Mutations in a minibinder against fungal cytochrome c oxidase subunit 6

The binder covers a largely helical surface of fungal mitochondrial cytochrome c oxidase subunit 6, where hydrophobic side chains lie among charged ones, bordered by residues from both ends of the chain. All structures and binding effects described here are computed and would need to be confirmed by experiment.

Target sequence: MVVFASRNVSTYDPHSAARRAYSAQTEESYEDFNRRYTAAFESVDDLFELQRNLNNCFAYDMTPSVETVTAALHACRRVDDFATAVRVFEAVKEKTNAQQYGEYMAALKPVKEELSIPTKEELGL

Starting binder, a three-helix protein of 72 residues: MEEEAEKRAKILKRHEKFFAKMDTEDIEYEIRIYRGLIKRFPESNKRRYYIDLLAILEAILIAAKAKKRKKQ

Each candidate is made from, and compared with, the working design, meaning the best sequence so far.

The first candidate combines K21L and R32E, and the modelled interaction is essentially unchanged. Leucine at position 21, in the binder's first helix, rests on target Phe48 as lysine does. In the second helix, glutamate keeps the contact with target Leu125 and removes a positive charge near target Arg7, without evident net benefit. Neither mutation is kept.

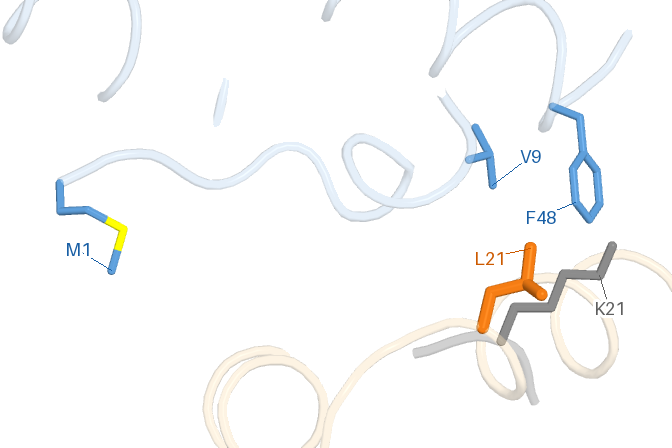
K21L near target Met1, Val9 and Phe48, with the old side chain gray, the new one orange and target residues blue. The close-ups each come from a single predicted structure, whose polar contacts are dashed; the discussion ignores those that don't recur across predictions.

K21Q alone is predicted to be tolerated, with no gain to carry forward. Glutamine also lies against target Phe48, suggesting that this contact needs no particular charge.

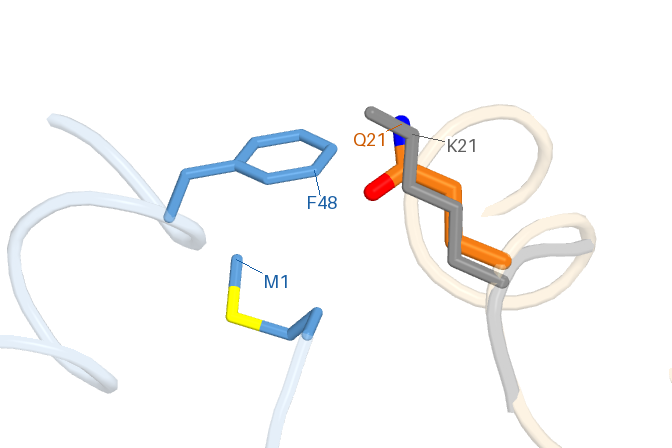
K21Q with target Met1 and Phe48.

Pairing D23S with D26A is predicted to diminish binding. Binder Asp23, in a loop, only grazes target Asn8, whereas Asp26 in the second helix touches target Val3 and hydrogen-bonds to Ser6. Neither replacement holds a steady contact, and neighboring residues also lose contacts with the target's N-terminal segment. A looser hold there may explain the decline.

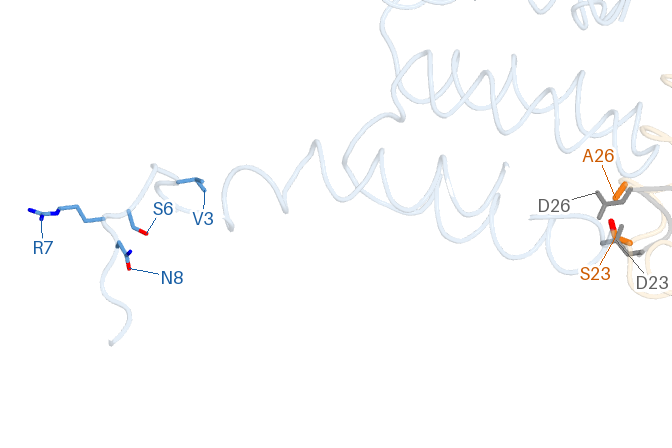
D23S and D26A with target Val3, Ser6, Arg7 and Asn8.

H15I is strongly disfavored by the calculation. Binder His15, in the first helix, sits against target Leu47 and Asp80 and hydrogen-bonds to the Asp80 backbone. Isoleucine's side chain cannot form that bond, which may be why this candidate cannot be placed reliably on the target.

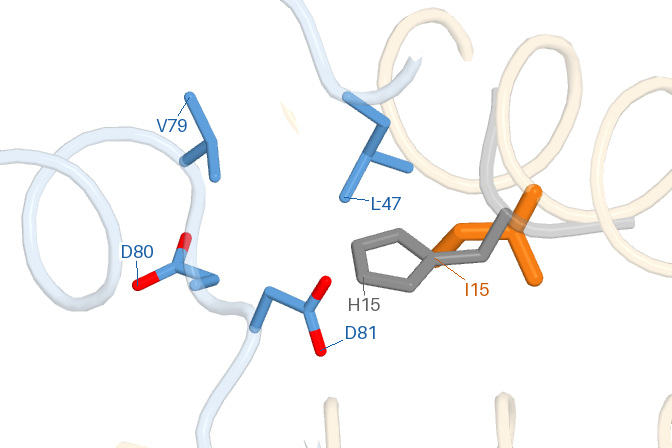
H15I with target Leu47, Val79, Asp80 and Asp81.

With H15F and R32E together, the modelled interaction gets much weaker. Phenylalanine reaches target Leu47, Asp80 and Asp81 but lacks the backbone hydrogen bond, while binder Glu32 still touches target Leu125. Several contacts with the target's N-terminal segment also disappear. Since R32E is tolerated alongside K21L, losing the histidine is the likelier cause.

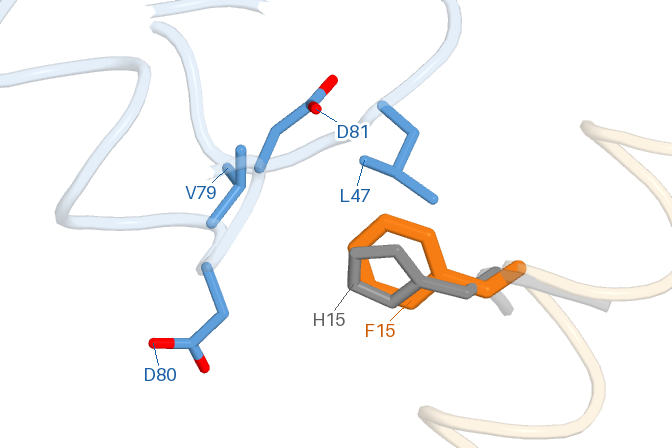
H15F with target Leu47, Val79, Asp80 and Asp81.

The combination of H15M and I33W is predicted to be severely damaging, and no dependable binding geometry emerges. Methionine cannot reproduce the histidine's hydrogen bond, and tryptophan may be too bulky where binder Ile33, in the second helix, meets target Ala83. Either mutation, or both, could be responsible.

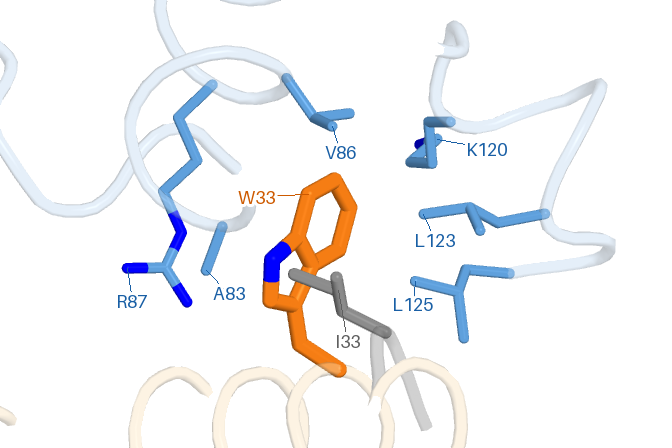
I33W among target residues including Ala83, Val86 and Arg87.

I33S with L53K is predicted to diminish binding sharply, leaving the binder's position uncertain. In the working design, Ile33 covers target Ala83, and Leu53 in the third helix lies on target Phe82. Replacing both with polar residues plausibly costs hydrophobic burial, although their effects cannot be separated.

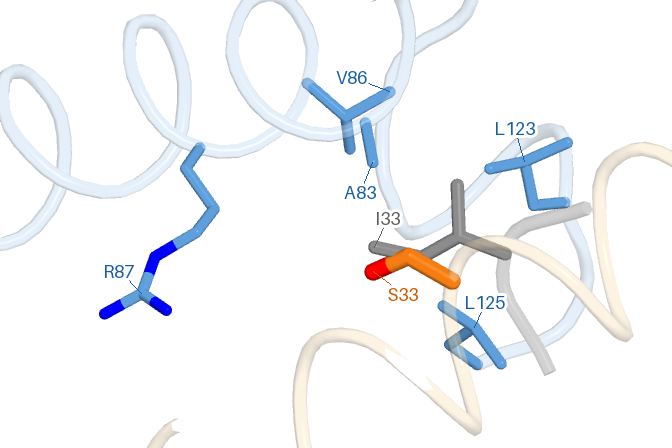
I33S with target Ala83, Val86, Arg87, Leu123 and Leu125.

The calculation heavily disfavors Y34L. Binder Tyr34, in the second helix, spans target Phe82 and Ala83, and the leucine variant yields no trustworthy arrangement of the complex. Leucine is hydrophobic too, so the site appears to need something more specific, such as tyrosine's reach, flat ring or hydroxyl.

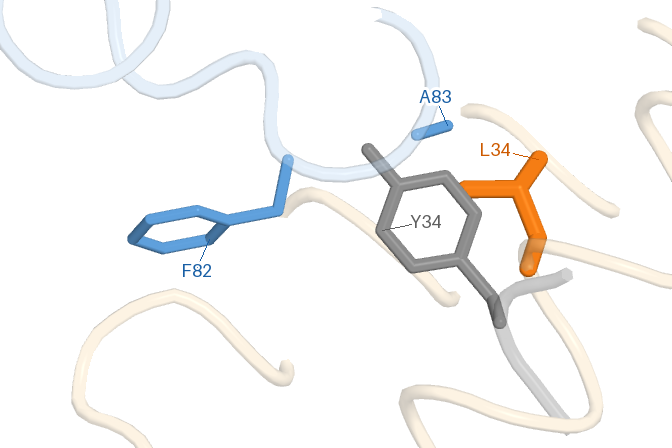
Y34L with target Phe82 and Ala83.

Y50M leaves predicted binding about where it is. Methionine takes over this third-helix contact with target Phe82, while other contacts are both gained and lost. An aromatic ring seems dispensable here, and the starting sequence remains the working design.

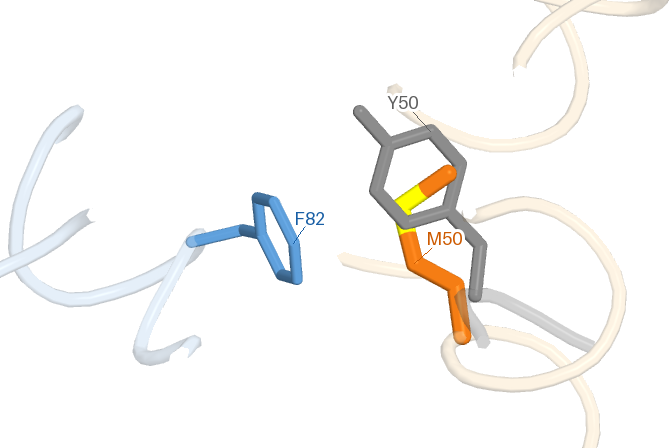
Y50M with target Phe82.

When H15S is joined by Y29F, the modelled interaction becomes far weaker, with no reliable placement. Serine is probably too short to replace histidine at the backbone of target Asp80. Binder Tyr29, which lies against target Arg7, Arg87 and Leu125, loses only its hydroxyl. The earlier results cast suspicion on position 15 but do not clear Y29F.

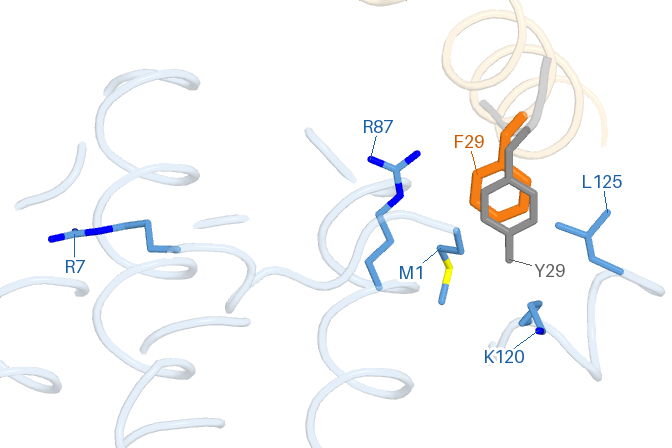
Y29F among target residues including Arg7, Arg87 and Leu125.

Y49L together with Y50K is predicted to boost binding, and this candidate becomes the working design. Both third-helix tyrosines touch target Phe82, as do their replacements, and leucine also reaches target Asp80. Lysine can offer the ring its hydrocarbon stem, and its charge may suit the acidic residues nearby. Elsewhere, binder Leu37 gains contact with target Phe82, while binder Arg40 hydrogen-bonds to the backbone of target Leu123 and binder Phe41 touches that leucine. Some other contacts lapse, including ones with target Val3 and Asn8. The benefit may reflect this reseating and cannot be assigned to either mutation alone.

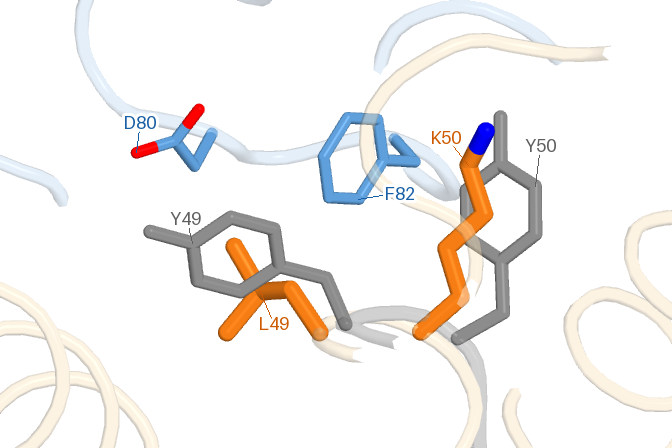
Y49L and Y50K with target Asp80 and Phe82.

G36A is neutral in the calculation and is not retained. The added methyl group in the second helix turns a glancing approach to target Leu123 into a steady contact, apparently too small a change to matter.

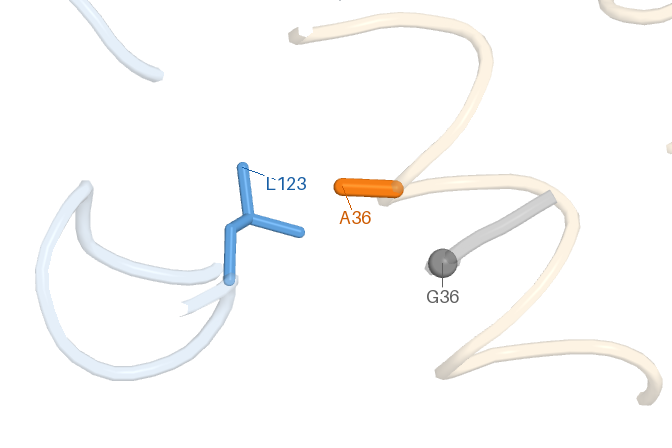
G36A with target Leu123.

A candidate carrying K17N and I33Q is predicted to bind much more weakly, and its bound position is unresolved. In the working design, Lys17 merely brushes target Phe48, whereas Ile33 nestles against target Ala83 and Val86. A polar amide on that nonpolar patch is the more probable cause, though it is not tested alone.

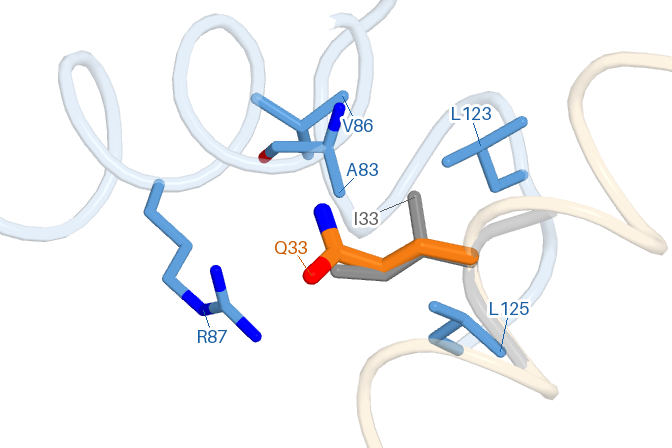
I33Q, overlaid on the earlier design's pose, with target Ala83, Val86, Arg87, Leu123 and Leu125.

E30P is predicted to be tolerated but offers no advantage, so it is set aside. Binder Glu30, in the second helix, touches target Ala83 and forms a salt bridge with Arg87, but also lies near the like charge of target Asp81. Proline only skims Ala83 and Arg87. Losing the attraction and the repulsion together may roughly cancel out.

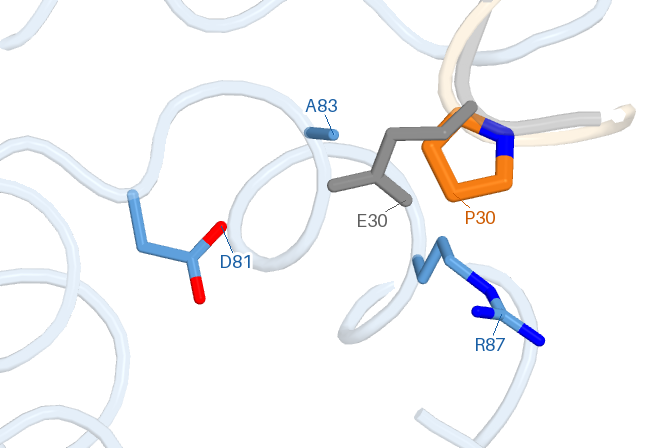
E30P with target Asp81, Ala83 and Arg87.

H15N weakens the modelled interaction. Asparagine keeps the contact with target Leu47 but neither touches Asp80 nor bonds to its backbone. A polar group alone thus seems insufficient, and histidine's length and shape probably matter too.

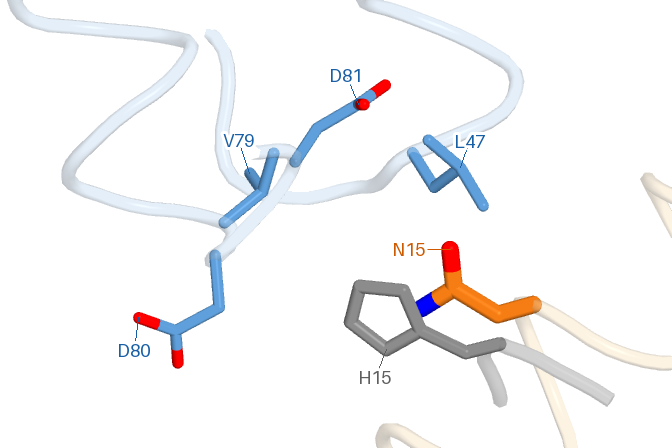
H15N with target Leu47, Val79, Asp80 and Asp81.

E30D is favored by the calculation and enters the working design. Aspartate, shorter by one methylene, preserves the contact with target Ala83 and the salt bridge with Arg87 without lying close to Asp81. Keeping the attraction while shedding the repulsion would explain why it helps where proline does not. Binder Met22 and Asp26 also regain target Val3, and binder Lys17 settles on target Phe48.

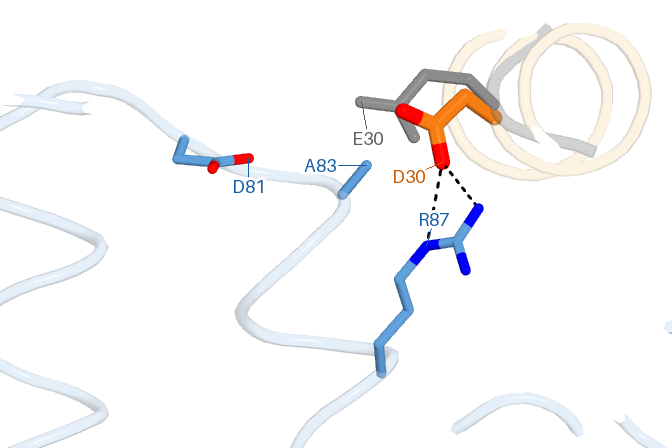
E30D with target Asp81, Ala83 and Arg87.

K10R makes no appreciable difference to predicted binding and is not adopted. Neither side chain at this first-helix position engages the target consistently, and the charge is conserved.

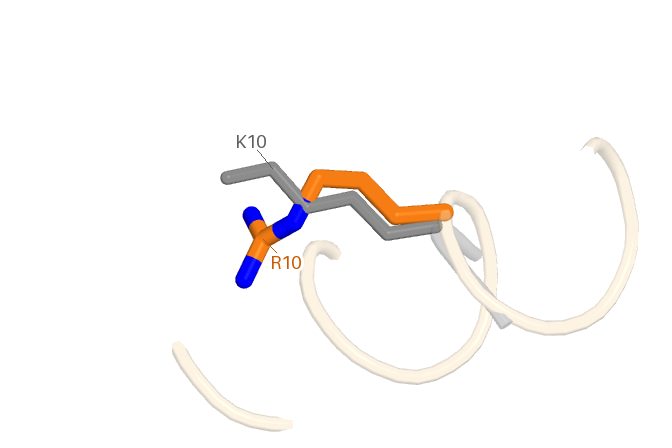
K10R, with no target residue near enough to be drawn.

With K17E, the modelled interaction holds steady, and the working design stays as it is. Glutamate lies on target Phe48 as lysine does, suggesting that this first-helix contact relies on the side chain's stem more than its charge.

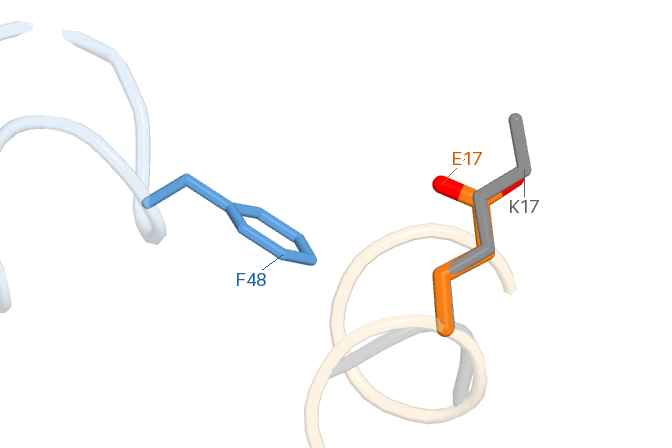
K17E with target Phe48.

The best design overall carries E30D, Y49L and Y50K. It is predicted to bind far better than the starting sequence, and its interface is modelled with confidence.

Final sequence: MEEEAEKRAKILKRHEKFFAKMDTEDIEYDIRIYRGLIKRFPESNKRRLKIDLLAILEAILIAAKAKKRKKQ

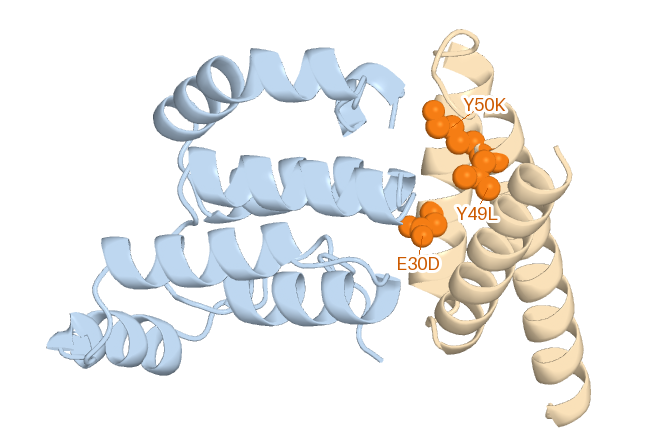
The final complex, with the target pale blue, the binder pale orange and the side chains changed from the start shown as orange spheres.

Against this target, the predictions favor a binder that surrounds Phe82 and covers the adjoining Ala83 and Val86. Binder Tyr34, Leu49, Lys50, Leu53 and Lys46 gather around the ring, while Ile33 supplies a medium-sized hydrophobic side chain for the adjoining patch. Tyrosine is preferred to leucine at position 34, whereas leucine and lysine together are preferred to tyrosines at 49 and 50. Among polar contacts, the calculations favor histidine at 15, bonded to the backbone of target Asp80, and a short acid at 30 that reaches target Arg87 while staying clear of Asp81. On the flanks, binder Phe18 covers target Leu47 and Phe48, and binder Leu37, Arg40 and Phe41 meet target Leu123, although no mutation tests these residues.

Binder positions 10, 17, 21 and 36 accept the substitutions tried with little predicted effect. The calculations argue most directly against replacing His15 or shrinking Tyr34 to leucine. On the less certain evidence of paired mutations, they also discourage polar or very bulky residues at position 33 and the removal of Asp23 and Asp26 from beside the target's N-terminal segment.